# Fitting an antibody Fv to a cupin domain

This site posed a mixed chemical problem. Aromatic rings and prolines offered surface to bury, but they lay among histidines, charged side chains and backbone groups that need polar partners. A binder had to cover the former without stranding the latter.

The target was a cupin domain-containing protein from a Deltaproteobacteria bacterium: MMARAWELLETLDLAPHPEGGFYRRTYLSPHTLPPECLPPGFEGSRHLASAIVYLLMGHQKSVLHRIKSDELWHFHEGSPLIVYSIDIHGNLEEQKLGSNPGLGESYQVLVPAGRWFGAMVQQRDGFSLAGCTVFPGFDFQDFELGNRESLMAMYPQHRTLIRRLTH

The starting Fv was: VH: EVQLVESGAEVVKPGASVKMSCKASGYTFTDHYMHWIKQTPGQGLEWIGAIEPEYGMTSYTQKFKVKATLTSDKSSSTAYMQLSSLTSEDSAVYFCARGHPNNNYLLEYWGQGTSVTVSS VL: DIVMTQSPASLTVSLGQRATISCRASKSLDDEPVIQLHWYQQRPGQPPKLLIYLVSQLHSGVPARFNGSGSGTDFTLNIHPVEEEDAATYYCQHIVGFTATFGSGTKLEIK

Predicted starting complex, target first:
Amino acid sequence: MMARAWELLETLDLAPHPEGGFYRRTYLSPHTLPPECLPPGFEGSRHLASAIVYLLMGHQKSVLHRIKSDELWHFHEGSPLIVYSIDIHGNLEEQKLGSNPGLGESYQVLVPAGRWFGAMVQQRDGFSLAGCTVFPGFDFQDFELGNRESLMAMYPQHRTLIRRLTH
Amino acid sequence: EVQLVESGAEVVKPGASVKMSCKASGYTFTDHYMHWIKQTPGQGLEWIGAIEPEYGMTSYTQKFKVKATLTSDKSSSTAYMQLSSLTSEDSAVYFCARGHPNNNYLLEYWGQGTSVTVSS
Amino acid sequence: DIVMTQSPASLTVSLGQRATISCRASKSLDDEPVIQLHWYQQRPGQPPKLLIYLVSQLHSGVPARFNGSGSGTDFTLNIHPVEEEDAATYYCQHIVGFTATFGSGTKLEIK
């Protein structure tokens, strides 16, 4: 419902995200790990974990992006959210984040580190509110927005999906 | 080709109101925020505010909250800004600019500007 | 509200040399998970155009001689080598929540 989505945006003090949608960071662990205690590929230290609340409107999309951490999505409210990811072998995974297990929806969805991933709201006239937790914690230096031409070159078998989830 | 065509120059008296337009073409109007920016001769850019045209949500810099009113018309793909209670300080060039569809405050395309002159 | 102050207000650079333009935030932006800091170029008589987004990312079609960097309160636009077409005024922009703020501007002249 549109009125509810605008209420959430204001009440939760959300801001635009570069991937699309709206967010606010709700948790950043005060503890950090040095690079030698992190998985390979991190430059510098990272916080143990971070979390956001994320709102996506039905006509918006979370464009394909990747990070160096695992990201766990938690369903909170609204329409089911379809989370798409492409693994290192080029295999596409579609997972529904939502509250109805009988319809194949999960309350939680994991996106493993290094996958290209994005999301769309299942009901175009609705919205989805989710939590996203990242471990090690989010750092912008790990964040990469997908480039349409580059991704279609790497994964030509997913050209249609890539076009839908990029600009 | 994305185009933002702004309405023509205005010469107005102090205390009056003016309403300017920004006609968008070459893209889906409701997928992008429309922003308005003031440029005073010899001075920098001031962000006035933005409108999200699908739902009508607006935001403004505090300075302009009373001065400016942003609206849009989905059927004509046109955004509007009305400035009220004009003074000589409102004499400026006013740009519209289209936001990126994801990063909504990233201003990819700009109109040519509307010159407003407030004179007695 | 965060104020963005640019320095210098004006500079003159010889063709082929390096131009360095600074943008300083009135408080650290490091608490932002994603720093929404962008750079625009405005040539005389033209509207501004996007140059760099998210501190360091080049917008499509922008030459590699433009480079953005920074963190905390201090952000920098470098142009090397400077070309005649780079004569313009440069503005940084910062976004927090639903509010945008432009920097004070820096006029670049080529001699």
């Amino acid at each position: 419902m549109m009125a509810r989505a605008w209420e959430l945006l204001e009440t939760l003090d959300l801001a635009p995200h570069p991937e699309g949608g709206f967010y606010r960071r709700t948790y950043l662990s005060p503890h950090t790990l040095p690079p030698e205690c992190l998985p390979p590929g991190f430059e510098g230290s990272r916080h143990l974990a971070s979390a956001i609340v994320y709102l996506l409107m039905g006509h918006q999309k979370s464009v394909l992006h990747r990070i160096k951490s695992d990201e766990l999505w938690h369903f909170h409210e609204g329409s089911p959210l379809i989370v798409y990811s492409i693994d290192i072998h080029g295999n596409l995974e579609e997972q529904k984040l939502g509250s109805n297990p009988g319809l194949g929806e999960s309350y939680q969805v994991l996106v493993p580190a290094g996958r290209w991933f994005g999301a769309m709201v299942q009901q175009r006239d609705g919205f989805s509110l989710a939590g996203c937790t990242v471990f090690p914690g989010f750092d912008f230096q790990d964040f990469e927005l997908g480039n349409r031409e580059s991704l279609m070159a790497m994964y030509p078998q997913h050209r249609t999906l890539i076009r839908r989830l990029t600009h | 080709e994305v185009q933002l065509v702004e309405s023509g120059a205005e010469v107005v008296k102090p205390g009056a109101s003016v309403k300017m337009s920004c006609k968008a073409s070459g893209y889906t109007f409701t997928d992008h925020y429309m922003h308005w920016i003031k440029q005073t001769p010899g001075q920098g850019l001031e962000w006035i505010g933005a409108i999200e045209p699908e739902y009508g949500m607006t935001s403004y810099t505090q300075k302009f909250k009373v001065k400016a009113t942003l609206t849009s018309d989905k059927s004509s793909s046109t955004a509007y800004m009305q400035l009220s209670s004009l003074t000589s300080e409102d004499s400026a060039v006013y740009f519209c600019a289209r936001g990126h569809p994801n990063n909504n405050y990233l201003l990819e395309y700009w109109g040519q500007g509307t010159s407003v002159t407030v004179s007695s | 509200d965060i104020v963005m102050t640019q320095s210098p207000a004006s500079l003159t650079v010889s063709l082929g040399q390096r131009a360095t333009i600074s943008c300083r935030a009135s408080k650290s932006l490091d608490d932002e998970p994603v720093i929404q800091l962008h750079w625009y170029q405005q040539r005389p008589g033209q509207p501004p155009k996007l140059l760099i987004y998210l501190v360091s990312q080049l917008h499509s079609g922008v030459p590699a001689r433009f480079n953005g960097s920074g963190s905390g309160t201090d952000f920098t636009l470098n142009i090397h080598p400077v070309e005649e077409e780079d004569a313009a005024t440069y503005y940084c922009q910062h976004i927090v929540g639903f509010t945008a703020t432009f920097g004070s501007g820096t006029k670049l002249e080529i001699k």

All structures were computed, and each edit's effect was inferred from the modelled interface, with nothing measured. H: and L: mark the binder's heavy and light chains, numbered sequentially along each, while unprefixed residues belong to the target. Each candidate was built on the baseline, meaning the best design up to that point.

## H:P101V/L:P33L

H:P101 in CDR-H3 rested against H167, and L:P33 in CDR-L1 lay on Y23, R25 and F138. Predicted binding strength stayed about the same, so the baseline stood. H:V101 made a backbone hydrogen bond to Q60, while L:L33 kept the two rings but left R25. Gains and losses may have cancelled.

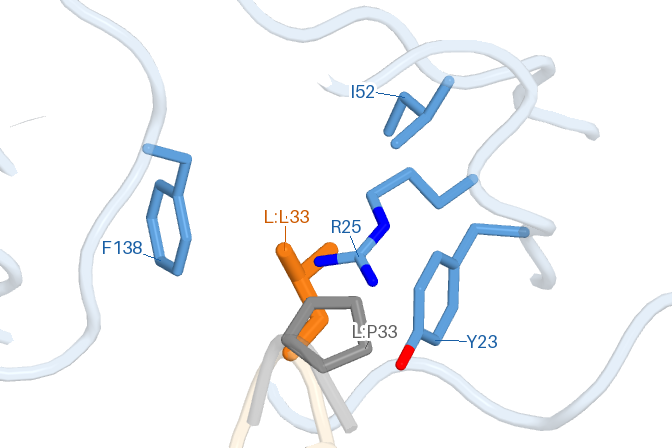
L:P33L near Y23, R25 and F138, with the old side chain gray, the new one orange and target residues blue. These views use one predicted model apiece and draw its polar contacts as dashes; the text counts only contacts that most of the models share.

## H:N103L

H:N103 in CDR-H3 touched P18. Modelled engagement of the target intensified, and this candidate became the baseline. The leucine reached both P16 and P18, and H:N104 replaced H:Y105 against P16. Proline rings offer a hydrocarbon surface and no hydrogen-bond donor, which probably suited leucine better than an amide.

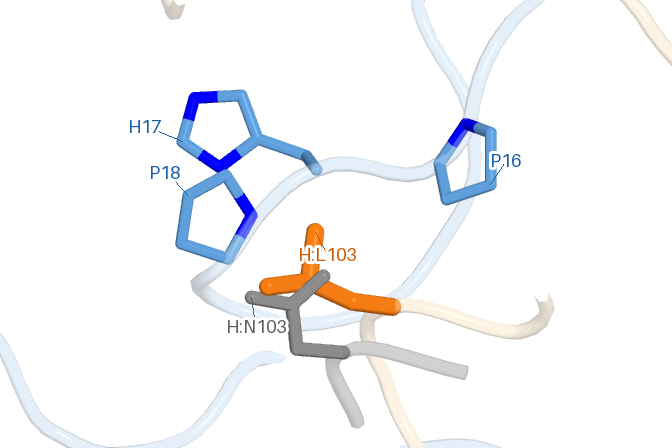
H:N103L beside P16, H17 and P18.

## H:N102Y

H:N102 lay along the loop of P18, E19 and G20, hydrogen-bonding to the P18 backbone and to H167. With tyrosine there, predicted affinity was severely compromised. The model could no longer place the binder with confidence. A large, rigid ring probably could not reproduce the amide's bridge between the loop and H167.

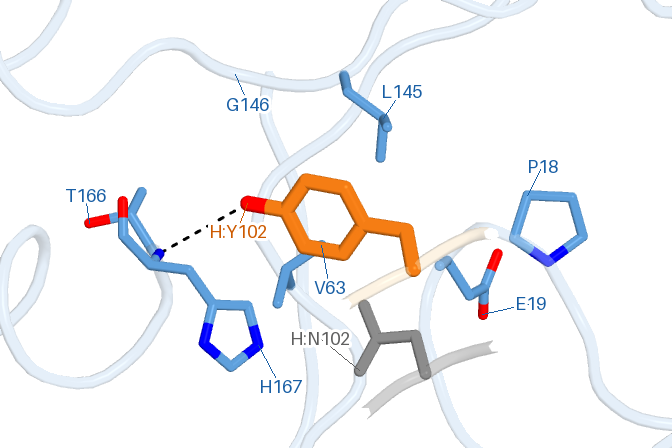
H:N102Y with P18, E19, V63 and H167.

## H:Y55R/H:L103K

H:Y55 in CDR-H2 covered the helical residues M2 and W6, and H:L103 covered P16 and P18. This was likely a far poorer binder than the baseline. No reliable pose emerged. Both edits put positive charge against largely nonpolar surfaces, so either could have been responsible.

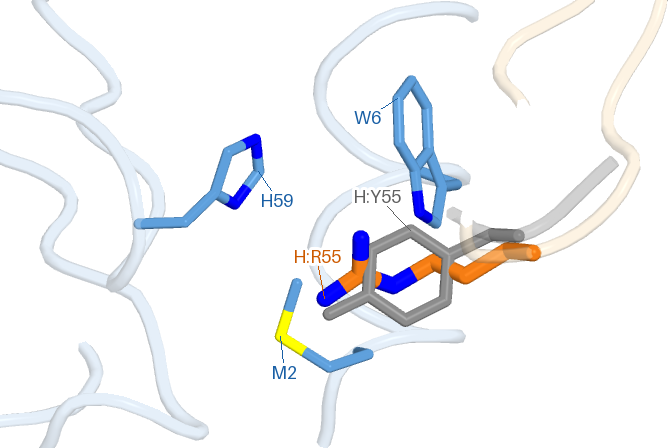
H:Y55R, laid onto the earlier design's pose, with M2, W6 and H59.

## H:Y55P/L:F98Y

H:Y55 sat on M2 and W6, while L:F98 in CDR-L3 touched L9. Predicted binding strength shrank sharply. The binder's placement was again uncertain. Proline removed an aromatic face and may have distorted CDR-H2, while tyrosine added a hydroxyl near a leucine, but the two effects could not be separated.

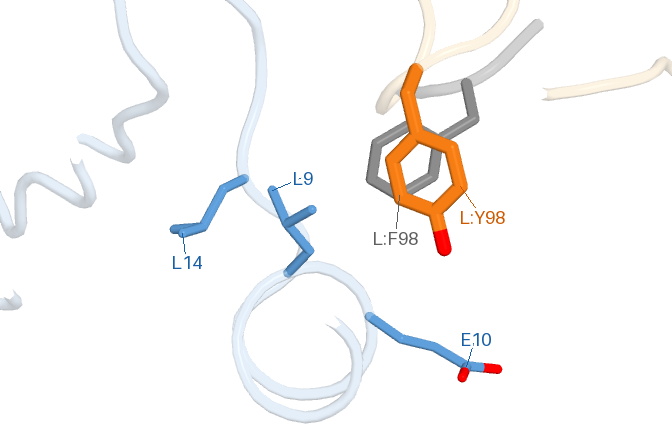
L:F98Y near L9, E10 and L14.

## H:Y33F/L:V34F

H:Y33 in CDR-H1 only grazed W6 and F22, whereas L:V34 in CDR-L1 contacted P18, F138 and F140. Computed engagement intensified, and both edits entered the baseline. L:F34 kept the valine's partners and added H17 and F143, while H:F33 had no consistent contact. Fuller packing of that ring-lined patch was a plausible explanation, although neither edit was tested alone.

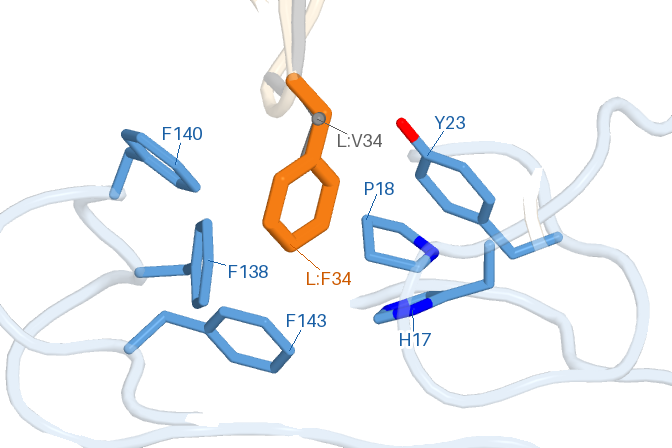
L:V34F among H17, P18, F138, F140 and F143.

## H:L103V/L:F34W

In the new baseline, H:L103 touched P18, and L:F34 lay among H17, P18, F138, F140 and F143. The pair compromised predicted affinity. Valine still met P18, and tryptophan even added Y23. However, H:N102 lost its bond to the P18 backbone, H:P101 left H167 and H:Y55 left H59. The bulkier ring or the shorter valine may have shifted the heavy chain's fit.

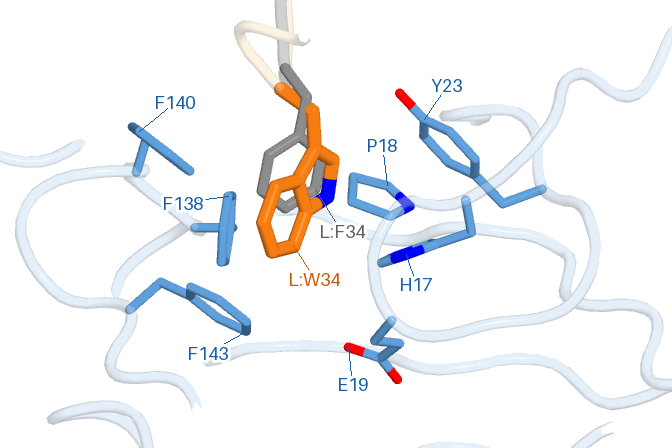
L:F34W with H17, P18, Y23, F138, F140 and F143.

## L:D30E/L:L54M

L:D30 in CDR-L1 just brushed R25, and L:L54 in CDR-L2 leaned on F140. This candidate was likely on par with the baseline and was not kept. The glutamate found no regular partner, while methionine touched P18 as well as F140. Both edits preserved the original chemistry, which may explain the tolerance.

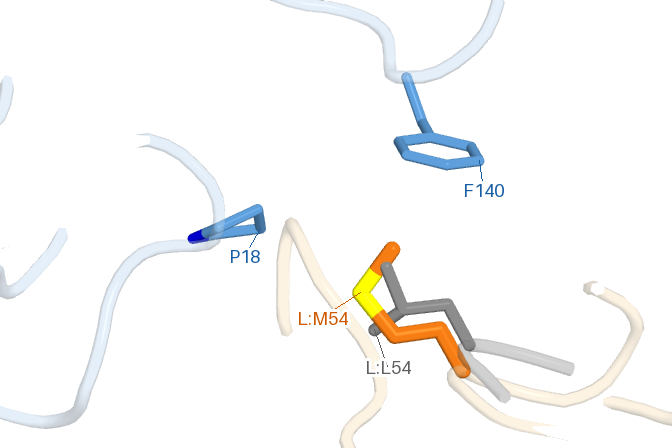
L:L54M beside P18 and F140.

## H:Y55S/L:F34R

H:Y55 spanned M2, W6 and H59, and L:F34 occupied the patch between P18 and the target's phenylalanines. Predicted binding strength fell steeply. Serine retained only W6, and arginine only P18 and F143. Stripping aromatic cover from two patches, and bringing a charge into one, probably accounted for the loss.

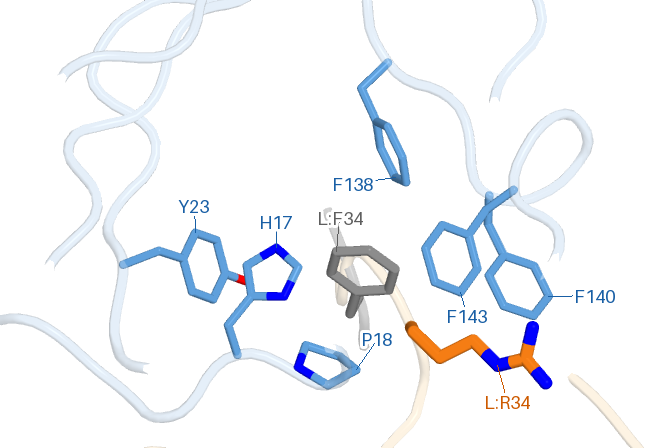
L:F34R with H17, P18, F138, F140 and F143.

## H:N102F/L:F98Y

H:N102 hydrogen-bonded to H167 and the backbones of P18 and E19, while L:F98 touched L9 and F22. Modelled engagement waned drastically. H:F102 lay against E19, G20, V63 and H167 but made none of those bonds. L:Y98 kept F22, left L9 and bonded to the L14 backbone. Given the earlier H:N102Y result, losing the amide was a likely cause, though L:F98Y may have contributed.

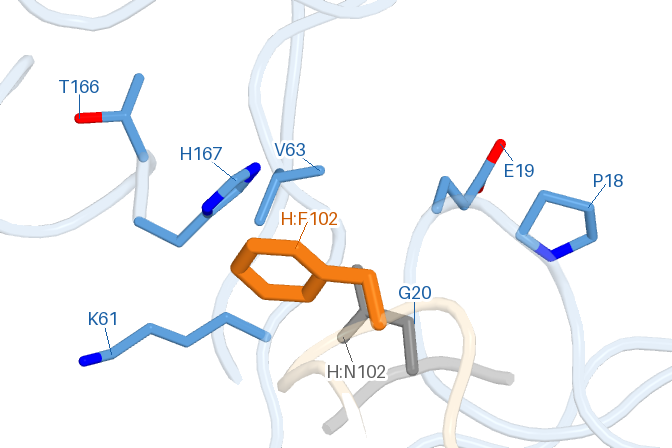
H:N102F near P18, E19, G20, V63 and H167.

## H:M57F/H:L103P

H:M57 in CDR-H2 rested on W6, and H:L103 on P18. Together, the edits badly compromised predicted affinity. Phenylalanine still met W6, but proline hardly reached H17 and P18, and neighbouring H:N102 lost G20. Proline's short reach and constrained backbone may have unsettled CDR-H3, leaving the effect of H:M57F unclear.

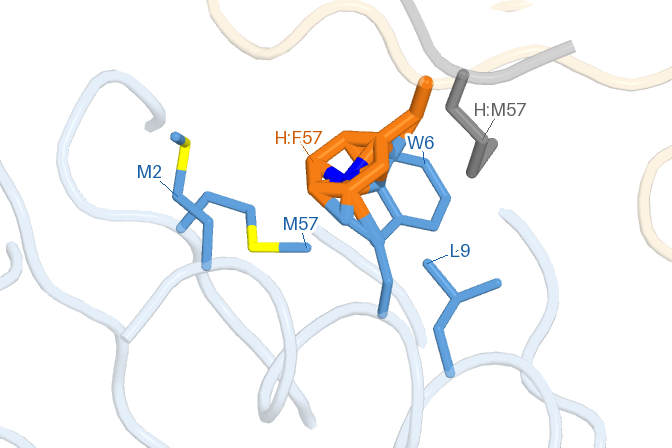
H:M57F with the target's M2, W6, L9 and M57.

## H:P101L/L:F34Y

H:P101 contacted H167, and L:F34 sat in its ring-lined patch. This was likely a poorer binder than the baseline. H:L101 moved to H59 and Q60, while L:Y34 hydrogen-bonded to H17 and exchanged F143 for Y23. Meanwhile H:Y55 lost M2 and H59, and H:N102 lost its P18 backbone bond. The new contacts apparently did not repay those losses.

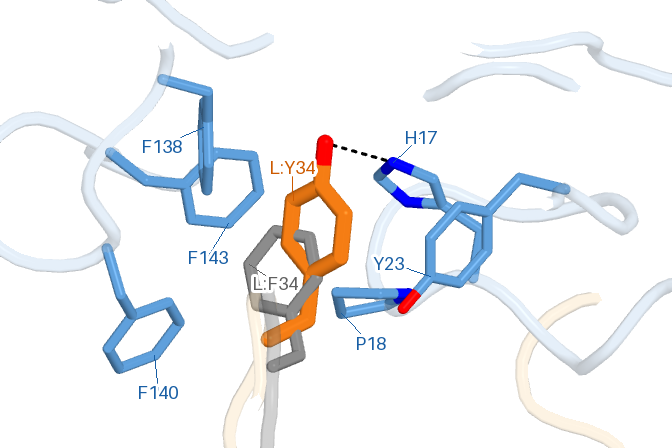
L:F34Y with H17, P18, Y23, F138, F140 and F143.

## H:N102D

H:N102 linked the P18 and E19 backbones to H167. With aspartate, predicted binding strength shrank. The residue left those partners for a salt bridge and a backbone hydrogen bond with K61. Aspartate matches asparagine in size, but its side chain cannot donate hydrogen bonds and may have been repelled by E19. The salt bridge seemed a poor substitute.

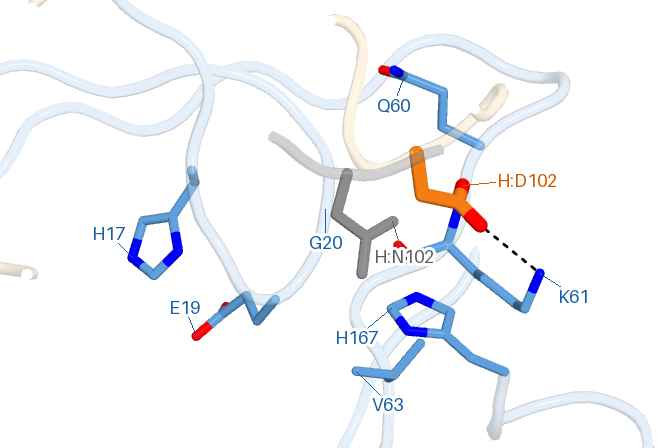
H:N102D near E19, G20, K61 and H167.

## H:P101S/L:P33D

H:P101 lay against H167, and L:P33 against Y23, R25 and F138. Computed engagement persisted essentially unchanged, and the baseline stayed. Serine hydrogen-bonded to H167. Aspartate kept both rings, adding a salt bridge to R25 and a backbone hydrogen bond with Y23. The cost of taking these polar groups out of water may have offset their new bonds.

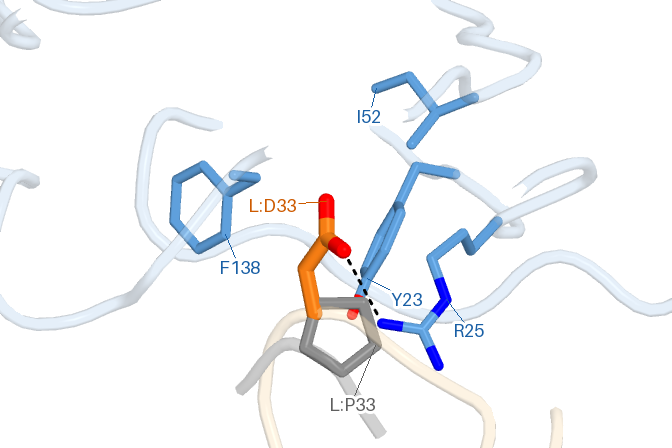
L:P33D beside Y23, R25 and F138.

## H:N102Q/H:N104E

H:N102 held the P18 loop and H167, and nearby H:N104 touched P16. Predicted affinity was conserved, so neither edit was adopted. Glutamine kept the P18 backbone bond and still lay along the loop, though it now met H167 without a hydrogen bond. H:E104 touched F22 and bonded to Q60. A neutral amide seemed acceptable at H:102 even when longer, although H:E104 may have compensated for some loss.

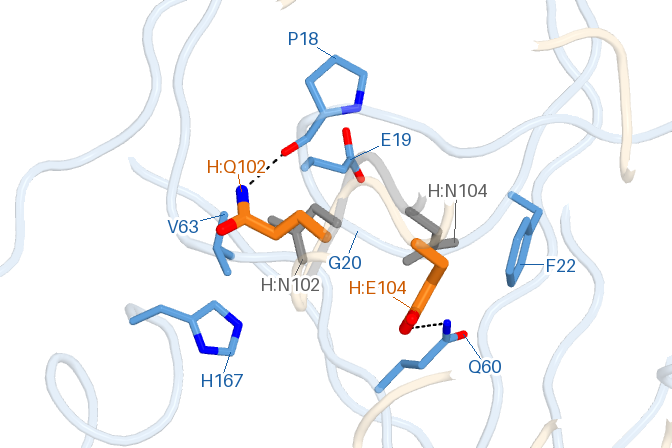
H:N102Q/H:N104E with P18, E19, G20, F22, Q60 and H167.

## H:N104T/L:T99R

H:N104 contacted P16, while L:T99 in CDR-L3 had no lasting contact with the target. This was likely a better binder than the baseline, and both edits were carried forward. Threonine only skimmed P16 and F22, and arginine found no regular partner. Elsewhere H:E54 gained H59, and L:F98 gained W6 as H:Y55 lost it. These contacts did not explain the improvement, which may have been indirect.

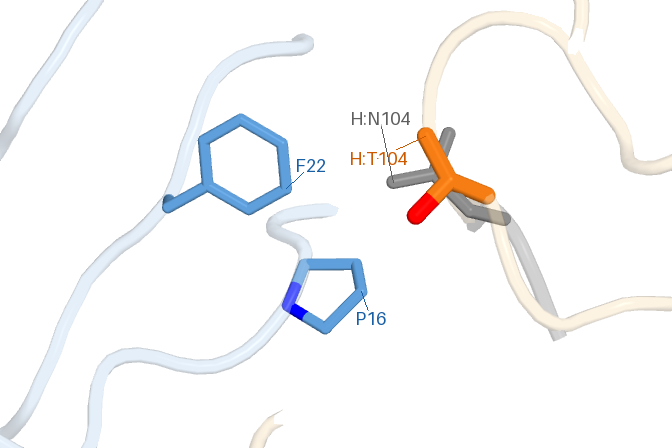
H:N104T near P16 and F22.

## H:L103I/L:D30N

H:L103 covered P16 and P18, and L:D30 was at the fringe of R25. Predicted binding strength declined. Isoleucine kept only P18, while L:N30 remained just as marginal as the aspartate. Branching close to the backbone may have limited the reach of H:I103, though removing a negative charge near R25 could also have mattered.

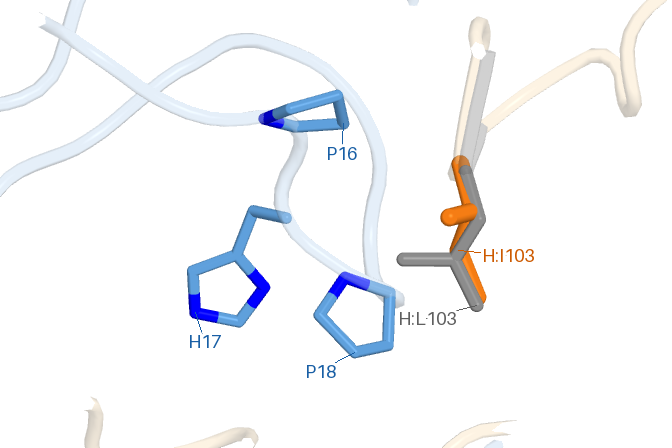
H:L103I beside P16, H17 and P18.

## What the predictions favor

The best design overall carried H:Y33F/H:N103L/H:N104T/L:V34F/L:T99R. It had a confidently modelled interface and was predicted to bind far better than the starting Fv.

Its sequence was: VH: EVQLVESGAEVVKPGASVKMSCKASGYTFTDHFMHWIKQTPGQGLEWIGAIEPEYGMTSYTQKFKVKATLTSDKSSSTAYMQLSSLTSEDSAVYFCARGHPNLTYLLEYWGQGTSVTVSS VL: DIVMTQSPASLTVSLGQRATISCRASKSLDDEPFIQLHWYQQRPGQPPKLLIYLVSQLHSGVPARFNGSGSGTDFTLNIHPVEEEDAATYYCQHIVGFRATFGSGTKLEIK

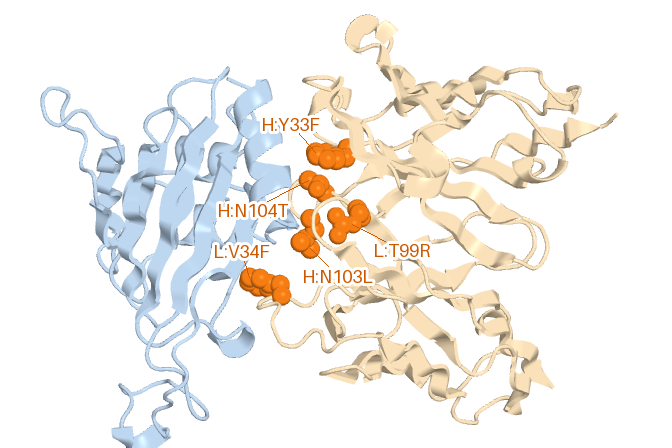
The whole final complex, with the target pale blue, the binder pale orange and side chains that differ from the start as orange spheres.

The predictions favored gripping the target's P16 to G20 segment with both nonpolar and polar groups. Leucine at H:103 covered the prolines and was the only gain traced to a single edit. Next to it, H:102 needed a neutral amide to bond with the loop backbone, and asparagine also bonded to H167. On the light chain, phenylalanine at L:34 suited the patch formed by H17, P18, F138, F140 and F143.

A second region called for aromatic and hydrophobic cover. In the final model, H:Y55 lay on the target's M2, M57 and H59, with H:F33, H:M57 and L:F98 around W6. Every candidate that replaced H:Y55, H:M57 or L:F98 fared far worse in the predictions, although each carried a second edit. H:101, L:33 and L:54 accepted some substitutions without benefit, and the roles of H:T104 and L:R99 remained unexplained.

The clearest things to avoid were rings or negative charge at H:102. Paired edits also argued against charge, proline or beta-branching at H:103, and against larger or more polar residues than phenylalanine at L:34. Overall, the predictions favored well-fitted hydrophobic side chains around an intact amide anchor, while extra salt bridges brought no gain.